# Fitting an antibody to a mixed surface on a DUF1871 protein

How do you cover a greasy patch without stranding the charges around it? That was the problem posed by this site on a DUF1871 domain-containing protein from Enterobacterales, where hydrophobic side chains lay among lysines, acids and backbone groups that needed polar partners. All structures and binding effects here were computed, and none was tested by experiment.

The target: MNDAIMREKVRYILLHEWDPIGVSELTEAQDEYDSYVQPMCEIINQGKDATEIYSYLCWIVNDYMCLDIDEETNRIVASKLSMLH

The starting antibody variable domains: VH: EVQLVQSGGGLVKPGGSLRLSCAASGITLSSNYMSWVRQAPGKGLEWVSVINGRGNTAYADSVKGRFTISRDNSKNTLYLQMNSLRAEDTAVYYCARISNEDDTSEYLDYWGQGTLVTVSS VL: DIQMTQSPSSLSASVGDRVTITCRASQSIIIFLNWYQQKPGKAPKLLIYAASNLQSGVPSRFSGSGSETEFTLTISSLHPDDFATYYCQQSLDLASLTFGQGTKVEIK

Co-folded model of the target and the binder:
């Protein structure tokens, strides 16, 4: 996978499909998840599977963002992200 | 010259099992994304499963838990293990390579010839 | 899953006609859309990738356009060899590479 294409897809998935804060429709918040893009690309490039990525997403939402986890969304998003490598 | 040569189809009763094979030449399967796509008689294309270069897999909901995609790198061969077969699994099954070397997108650029699977009592 | 809906399901046209096929995605897929041609008894053949890029060896009368949720395949002047079924397919979600239901093009 080309690194620029992977970053573009990861950025899109985190903003428009994951979006745990609910800001995807706000013009001024389009960069809200940009800080997670490169760390996620690194995890994907390590060959982590959907279960491992799911656990990471849950940790971000619960422990870092202090939000309740949407498990179904995090499973779907993790599956999509795991295929990008 | 890239070729994907398929085998393993046939007639099977509901609840039965089959394993489809897709032997590759001209490319190395271990470095490629590979996919199975099926087409029921008179119907459109339906994606079935994918395996990436690291061995991560995904499945269509209609086959999840019943089908397993795998590959044997020493034989350069892709497999689809199909268990608990149903009448609605009747289709021509294609294996295909997903190109990921392009800077713009992923696409299915090489296809096998197709293998018919018929699930009938 | 990202659902892909093609229109029309079938069409009839004469040699030399301009033919347009539309594909709609249930959510934005940016530009990650491919077009395939399939003739009876054959495997599909890639025509267009990433919405608008013509695959090597495909005649220049084929073109693609669109982004986000709406995409178009155009055949500028229909040839008899273009009798086939055409499928769109999204590649944003590699864990579910969904296809449109197909558009059958018949020559009058």
């Amino acid at each position: 996978m080309n690194d620029a294409i992977m970053r573009e897809k990861v950025r899109y998935i985190l903003l428009h499909e994951w979006d745990p804060i609910g800001v995807s429709e706000l013009t001024e918040a389009q960069d809200e998840y940009d800080s997670y893009v490169q760390p996620m690309c690194e995890i994907i490039n390590q060959g982590k599977d959907a279960t491992e990525i799911y656990s990471y997403l849950c940790w971000i939402v619960n422990d870092y963002m202090c939000l309740d986890i949407d498990e179904e969304t995090n499973r779907i998003v993790a599956s999509k992200l795991s295929m990008l490598h | 010259e890239v070729q994907l040569v398929q085998s393993g189809g046939g007639l099977v009763k509901p609840g039965g099992s089959l394993r489809l094979s897709c032997a590759a030449s001209g490319i190395t399967l271990s470095s490629n994304y590979m996919s199975w796509v099926r087409q029921a008689p008179g119907k459109g294309l339906e994606w079935v499963s994918v395996i990436n270069g690291r061995g991560n897999t995904a499945y269509a909901d209609s086959v999840k838990g019943r089908f397993t995609i795998s590959r044997d790198n020493s034989k350069n061969t892709l497999y689809l293990q199909m268990n608990s077969l149903r009448a609605e699994d009747t289709a021509v099954y294609y294996c295909a390579r997903i190109s990921n070397e392009d800077d713009t997108s992923e696409y299915l650029d090489y296809w096998g010839q197709g293998t018919l699977v018929t699930v009938s009592s | 899953d990202i659902q892909m809906t093609q229109s029309p399901s079938s069409l009839s046209a004469s040699v030399g006609d301009r033919v347009t096929i539309t594909c709609r995605a249930s959510q934005s897929i940016i530009i990650f859309l491919n077009w395939y041609q399939q003739k009876p008894g054959k495997a599909p053949k890639l025509l267009i990738y990433a919405a608008s890029n013509l695959q090597s060896g495909v005649p220049s009368r084929f073109s693609g356009s669109g982004s986000e949720t709406e995409f178009t395949l155009t055949i500028s002047s229909l040839h008899p060899d273009d009798f086939a079924t055409y499928y769109c397919q999204q590649s944003l979600d590699l864990a579910s590479l969904t296809f449109g239901q197909g558009t059958k093009v018949e020559i009058k």

Numbering ran sequentially along each chain. Each trial mutated the best design so far, the incumbent, and was compared with it.

## Heavy-chain Leu33, Thr50 and Ser56

We began with heavy-chain leucine in place of Tyr33, threonine in place of Val50 and serine in place of Asn56, which were computed to be unfavorable. In CDR-H1, Tyr33 had packed against target Met83 and His85 and hydrogen-bonded to their backbone; leucine only grazed them. In CDR-H2, threonine kept the Met83 contact, but serine lost asparagine's hold on target Asp49 and Ser82. Shorter side chains apparently lacked the reach.

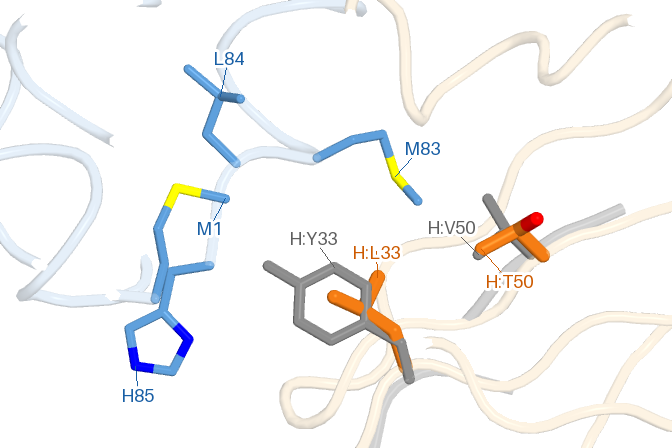
Heavy-chain Leu33 and Thr50 near target Met83 and His85, with old side chains gray, new ones orange and target residues blue. Each close-up shows one of several predicted models, with close polar atoms joined by dashes; a bond that most other predictions lack is treated as absent in the text.

## Heavy-chain His54, light-chain Val28 and Glu92

Histidine in place of heavy-chain Arg54, with valine in place of light-chain Ser28 and glutamate in place of Leu92, was computed to be strongly favorable. All three were carried forward.

In CDR-L3, Glu92 traded packing on target Lys9 and Tyr12 for a salt bridge to Lys80, which light-chain Asp93 gave up. It also approached the like charge of target Glu17. His54 kept packing on target Gly47 and His85, but both it and Val28 lost a hydrogen bond. Elsewhere, heavy-chain Asn56 bonded to the target's Lys48 backbone, and heavy-chain Thr104 reached target Ile5 and Lys9. The gain may have come from this wider rearrangement.

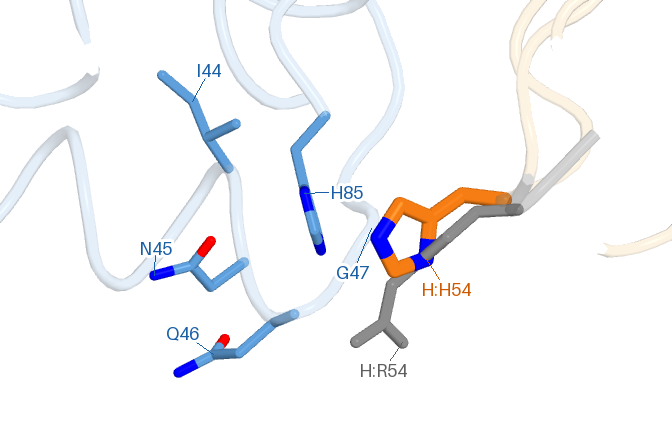
Histidine in place of heavy-chain Arg54, near target Gly47 and His85.

## Heavy-chain His106, light-chain Ser28 and Gly95

Next came histidine in place of heavy-chain Glu106, serine in place of light-chain Val28 and glycine in place of light-chain Ala95, computed to be strongly unfavorable. CDR-H3 lost its salt bridge to target Lys9, a plausible cost of removing the acid. Glycine also surrendered alanine's packing on target Ser79, while serine made no steady contact.

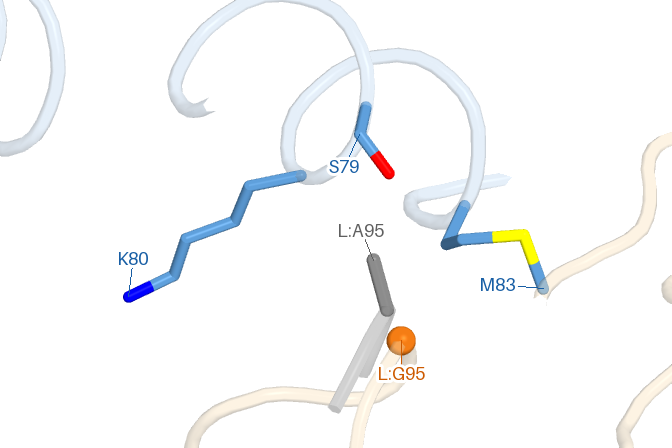
Glycine in place of light-chain Ala95, near target Ser79, Lys80 and Met83.

## Heavy-chain Ser56 and light-chain Tyr94

Serine in place of heavy-chain Asn56 and tyrosine in place of light-chain Leu94 were computed to be highly unfavorable. No reliable complex emerged. Asparagine had bonded to the backbone of target Lys48 and Ser82, and leucine had rested against Met83. Serine may have fallen short, or tyrosine crowded the methionine.

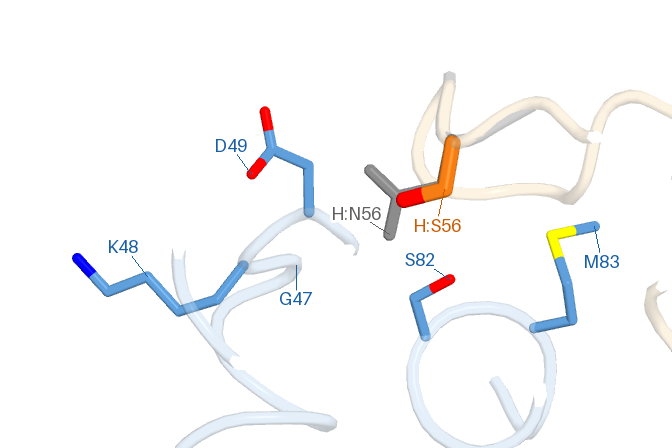
Serine in place of heavy-chain Asn56, overlaid on the incumbent's pose near target Lys48, Asp49 and Ser82.

## Heavy-chain Ile100 and light-chain Leu30

With isoleucine in place of heavy-chain Asn100 and leucine in place of light-chain Ile30, the change was computed to be favorable, and this became the incumbent. Asparagine had made no steady contact from CDR-H3, whereas isoleucine packed against target His85, whose ring offers a face for hydrocarbon. Heavy-chain Glu106 also engaged His85 and Asp103 reached target Ile5, though heavy-chain Tyr33 and His54 each lost a His85 contact. In CDR-L1, leucine preserved the packing on target Tyr12. I suspect the CDR-H3 contacts helped, but neither mutation was tried alone.

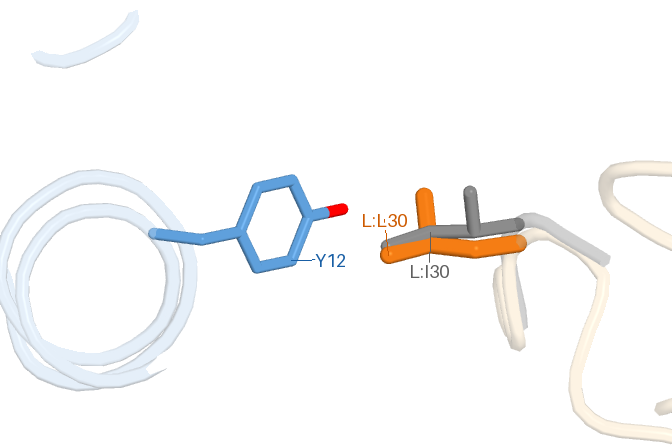
Leucine in place of light-chain Ile30, beside target Tyr12.

## Heavy-chain His52 and Tyr102, light-chain Asp94

Histidine in place of heavy-chain Asn52, tyrosine in place of heavy-chain Asp102 and aspartate in place of light-chain Leu94 were computed to be very unfavorable. The model could not place the antibody with confidence. Asn52 and Leu94 had both packed on target Met83, while Asp102 had only brushed His85. A charge beside methionine could have been costly, since it would shed water without gaining a partner.

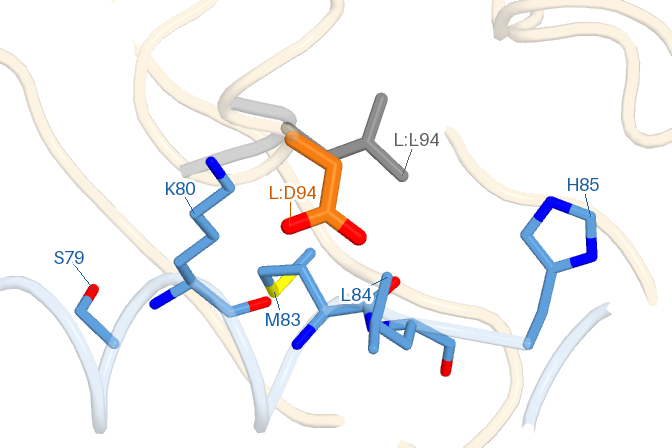
Aspartate in place of light-chain Leu94, overlaid on the incumbent's pose near target Lys80 and Met83.

## Heavy-chain Val33 and Val100, light-chain Ile94

This trial put valine in place of both heavy-chain Tyr33 and Ile100, and isoleucine in place of light-chain Leu94. It was computed to be strongly unfavorable. Val100 still met target His85, and Ile94 still met Met83. Val33, however, lost all steady contact, making the missing tyrosine the likeliest explanation.

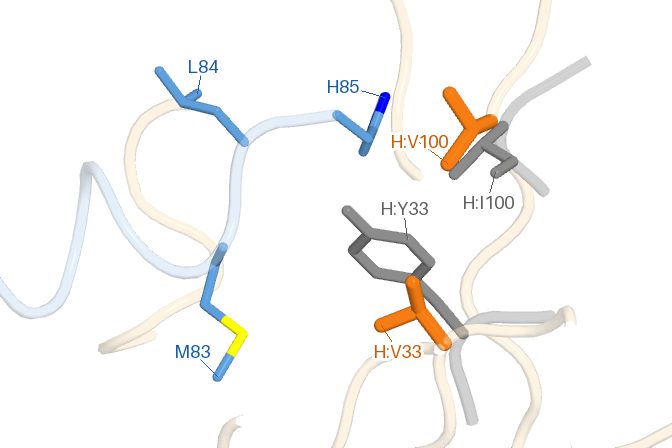
Valines in place of heavy-chain Tyr33 and Ile100, near target Met83, Leu84 and His85.

## Heavy-chain Phe50 and Val56

In CDR-H2, heavy-chain phenylalanine in place of Val50 and valine in place of Asn56 were computed to be markedly unfavorable. The docking became uncertain. Valine's side chain could not reproduce asparagine's hydrogen bonds to the target backbone, and phenylalanine may have been too bulky beside target Met83.

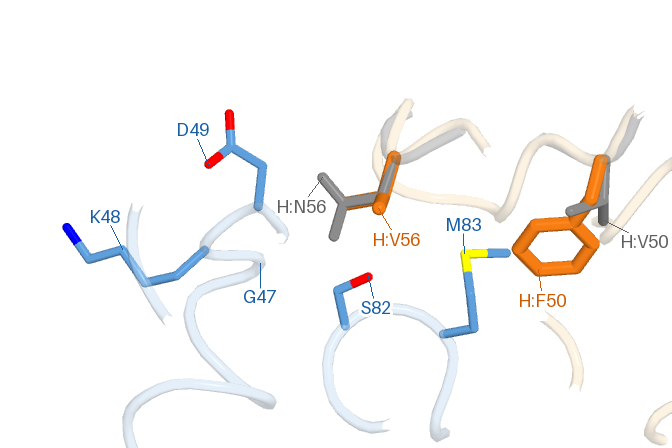
Heavy-chain Phe50 and Val56, overlaid on the incumbent's pose near target Asp49, Ser82 and Met83.

## Heavy-chain Val58, Arg100 and Leu103

Heavy-chain valine in place of Ala58, arginine in place of Ile100 and leucine in place of Asp103 were together computed to be strongly unfavorable. Valine gained packing on target Met83, and arginine bonded to the Leu84 backbone. But arginine also brought positive charge near target Lys9, leucine lost the packing on Asn2 and Ile5, and heavy-chain Glu106 let go of His85. Repulsion and lost contacts probably outweighed the additions.

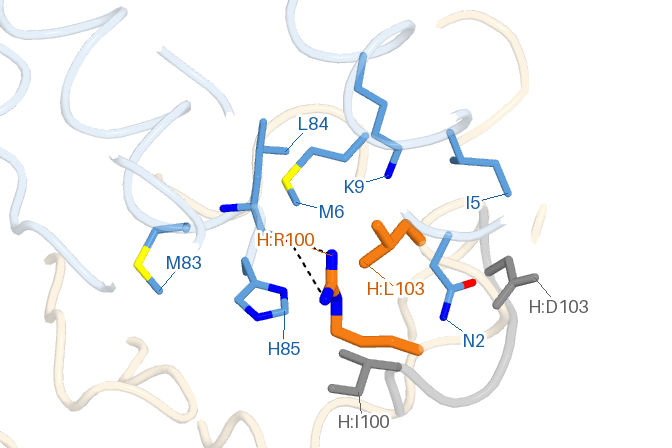
Heavy-chain Leu103 and Arg100 near target Asn2, Ile5, Lys9 and His85.

## Heavy-chain Ser100 and Tyr106, light-chain Ile92

What about serine in place of heavy-chain Ile100, tyrosine in place of heavy-chain Glu106 and isoleucine in place of light-chain Glu92? That was computed to be highly unfavorable. The salt bridges to target Lys9 and Lys80 vanished, and serine did not pack on His85. Removing the repulsion near target Glu17 apparently offered too little compensation.

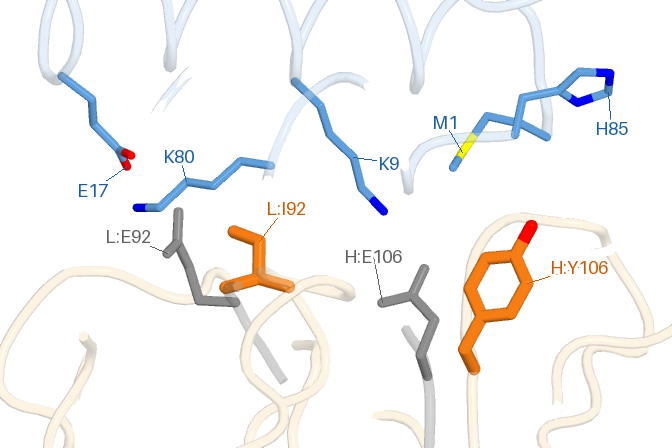
Heavy-chain Tyr106 and light-chain Ile92 with target Lys9, Glu17, Lys80 and His85.

## Heavy-chain Glu54 and light-chain Arg30

Glutamate in place of heavy-chain His54 and arginine in place of light-chain Leu30 were computed to be very unfavorable. No dependable binding arrangement was found. The old residues had packed on target Gly47 and Tyr12, respectively, and the new charges may have suited that job poorly.

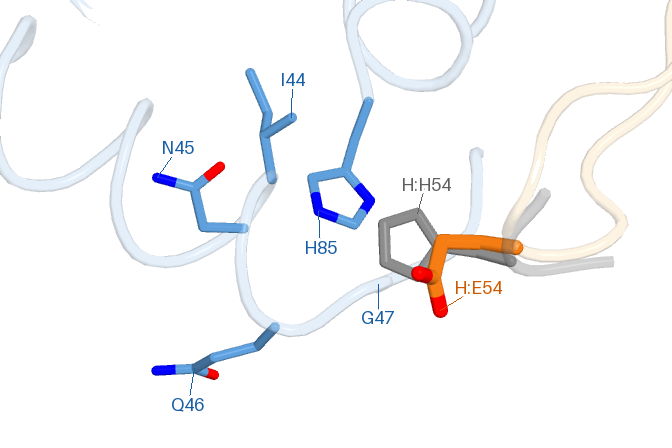
Glutamate in place of heavy-chain His54, near target Gln46, Gly47 and His85.

## Heavy-chain Asp31, Thr53 and Phe108

Heavy-chain aspartate in place of Ser31, threonine in place of Gly53 and phenylalanine in place of Leu108 were computed to be favorable, and the incumbent took on all three. These positions, one in each heavy-chain CDR, made no steady target contact before or after. The loops might have been better supported, but the contacts did not explain the gain.

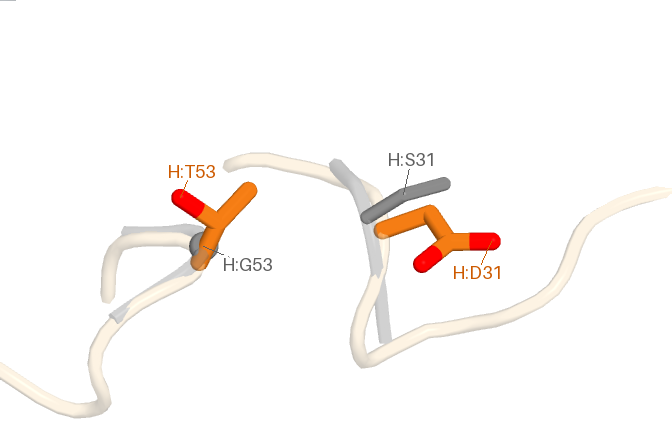
Heavy-chain Asp31 and Thr53, with no target residue close enough to draw.

## Heavy-chain Val103, light-chain Val30 and Tyr93

We then had valine in place of heavy-chain Asp103, valine in place of light-chain Leu30 and tyrosine in place of light-chain Asp93, computed to be strongly unfavorable. The complex was left unresolved. The original residues had packed on target Asn2 and Ile5, on Tyr12 and on Lys80, respectively, so separate footholds may have been disturbed at once.

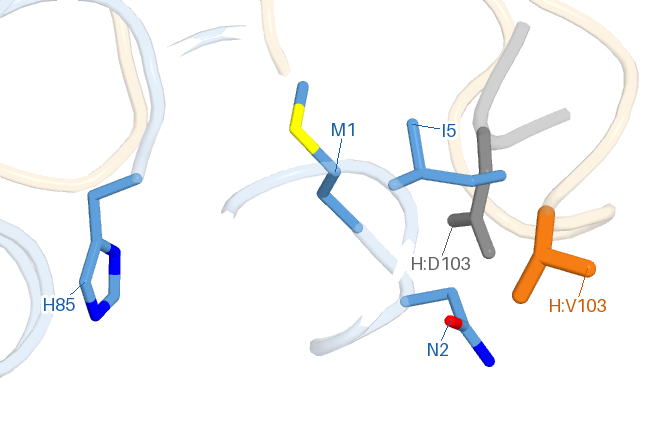
Valine in place of heavy-chain Asp103, near target Asn2 and Ile5.

## Heavy-chain Glu103, light-chain Asn93 and Pro95

Glutamate in place of heavy-chain Asp103, asparagine in place of light-chain Asp93 and proline in place of light-chain Ala95 were also computed to be strongly unfavorable. Again the placement was unreliable. Asparagine removed a negative charge beside target Lys80, and proline, which restricts the backbone, may have distorted CDR-L3 where alanine had met target Ser79.

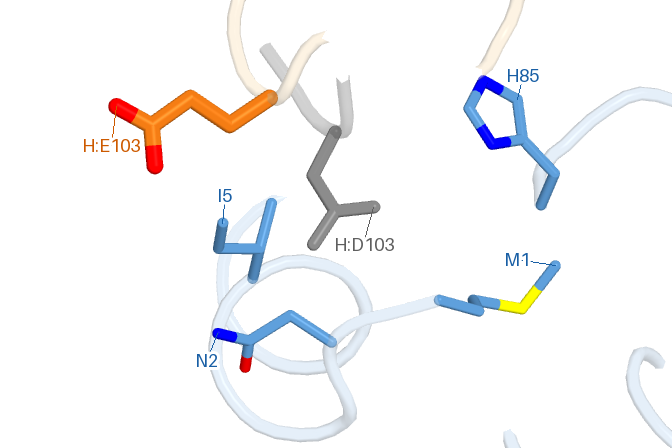
Glutamate in place of heavy-chain Asp103, overlaid on the incumbent's pose near target Asn2 and Ile5.

## Heavy-chain Gln33, Ile52 and Leu100

For heavy-chain glutamine in place of Tyr33, isoleucine in place of Asn52 and leucine in place of Ile100, the effect was computed to be highly unfavorable. Glutamine engaged target His85 but abandoned Met83. Isoleucine packed on both but lost the bond to the Ser82 backbone. Leucine made no steady contact, and the salt bridge to target Lys9 broke. New packing seemingly could not replace the polar anchors.

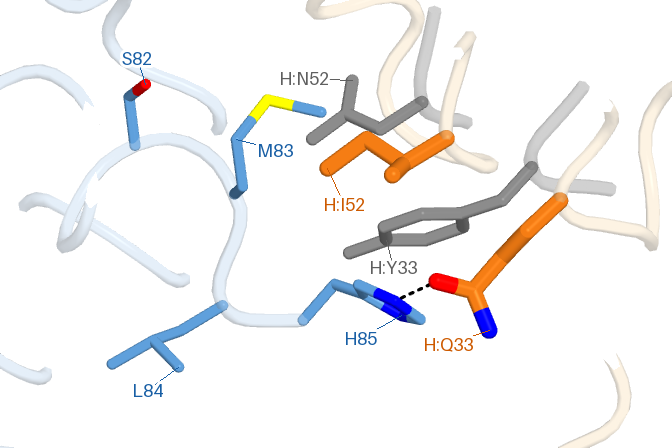
Heavy-chain Gln33 and Ile52 near target Ser82, Met83 and His85.

## Heavy-chain Thr52, light-chain Lys93 and Gly95

Threonine in place of heavy-chain Asn52, lysine in place of light-chain Asp93 and glycine in place of light-chain Ala95 were computed to be very unfavorable. No convincing complex formed in the model. The new lysine may have repelled target Lys80, while the other mutations put contacts with Ser82 and Ser79 at risk.

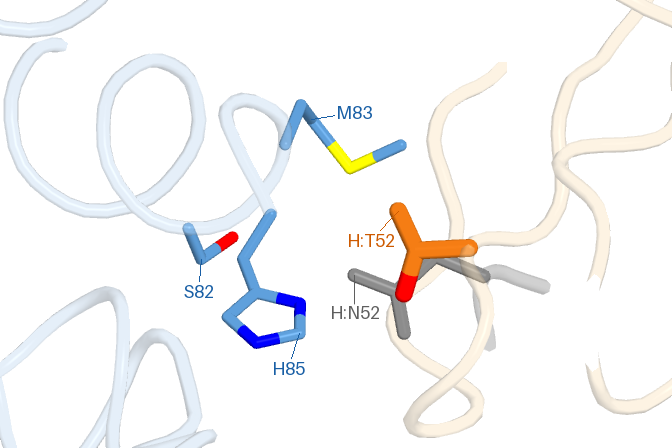
Threonine in place of heavy-chain Asn52, near target Ser82, Met83 and His85.

## Heavy-chain Phe33, Met56 and Asn103

Heavy-chain phenylalanine in place of Tyr33, methionine in place of Asn56 and asparagine in place of Asp103 were computed to be markedly unfavorable. Phenylalanine still packed on target His85, and methionine on Asp49, yet both positions lost their bonds to the target backbone. That suggested roles for the hydroxyl and amide, although Asn103 also loosened the contact with target Asn2 and Ile5.

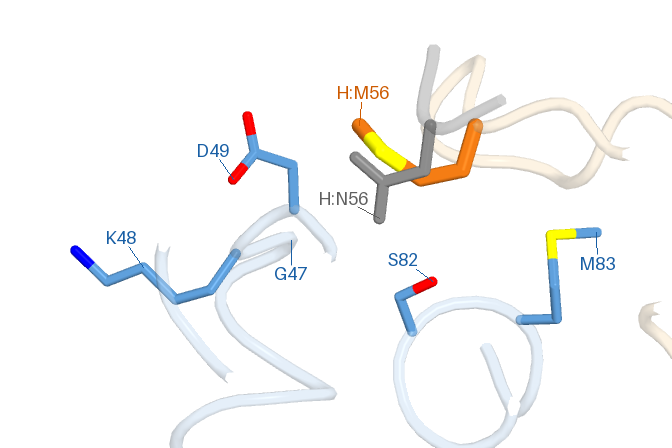
Methionine in place of heavy-chain Asn56, near target Lys48, Asp49 and Ser82.

## Heavy-chain Phe100 and Glu103, light-chain Ser28

Phenylalanine in place of heavy-chain Ile100, glutamate in place of heavy-chain Asp103 and serine in place of light-chain Val28 were computed to be unfavorable. Much of the packing survived, and serine, like valine, just skimmed target Tyr12. Position 103 lost its backbone bond to target Lys9, however, and heavy-chain Glu106 stopped packing on His85. The larger side chains may have shifted CDR-H3.

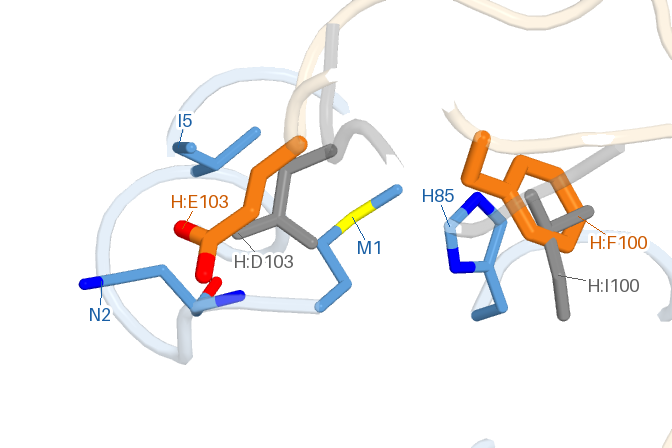
Heavy-chain Glu103 and Phe100 near target Asn2, Ile5 and His85.

## What the predictions favored

The best design combined heavy-chain Asp31, Thr53, His54, Ile100 and Phe108 with light-chain Val28, Leu30 and Glu92. It was computed to be far more favorable than the start, with a confidently modeled interface.

Its sequence: VH: EVQLVQSGGGLVKPGGSLRLSCAASGITLSDNYMSWVRQAPGKGLEWVSVINTHGNTAYADSVKGRFTISRDNSKNTLYLQMNSLRAEDTAVYYCARISIEDDTSEYFDYWGQGTLVTVSS VL: DIQMTQSPSSLSASVGDRVTITCRASQVILIFLNWYQQKPGKAPKLLIYAASNLQSGVPSRFSGSGSETEFTLTISSLHPDDFATYYCQQSEDLASLTFGQGTKVEIK

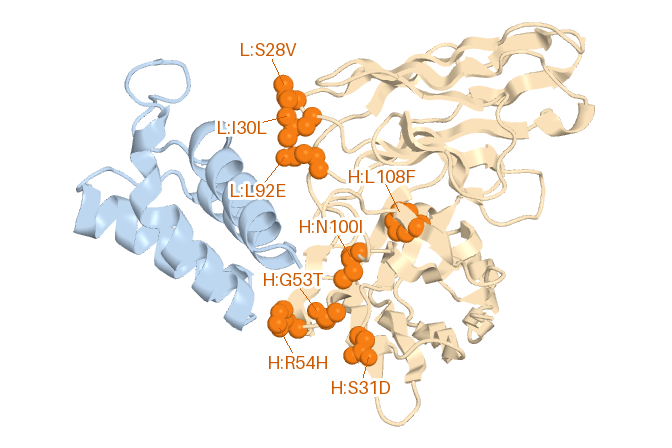
The final complex, with the target pale blue, the binder pale orange and side chains that differ from the start as orange spheres.

So what did this target want? Because mutations came in groups, each preference remained an inference. Around target Met83 and His85, the predictions favored close packing from heavy-chain Tyr33 and aliphatic residues at heavy-chain 50 and 100 and light-chain 94. The backbone at target Lys48 and Ser82 through Leu84 called for hydrogen-bond partners, supplied by that tyrosine and heavy-chain Asn52 and Asn56.

Target Lys9 and Lys80 were best met by acids, heavy-chain Glu106 and light-chain Glu92, with light-chain Asp93 alongside. At the edges, light-chain Leu30 suited target Tyr12, light-chain Ala95 suited Ser79, and heavy-chain Asp103 suited Asn2 and Ile5.

The predictions argued against positive charge near those lysines, new charge or excess bulk beside Met83, and above all against keeping a side chain's packing while giving up its polar anchor.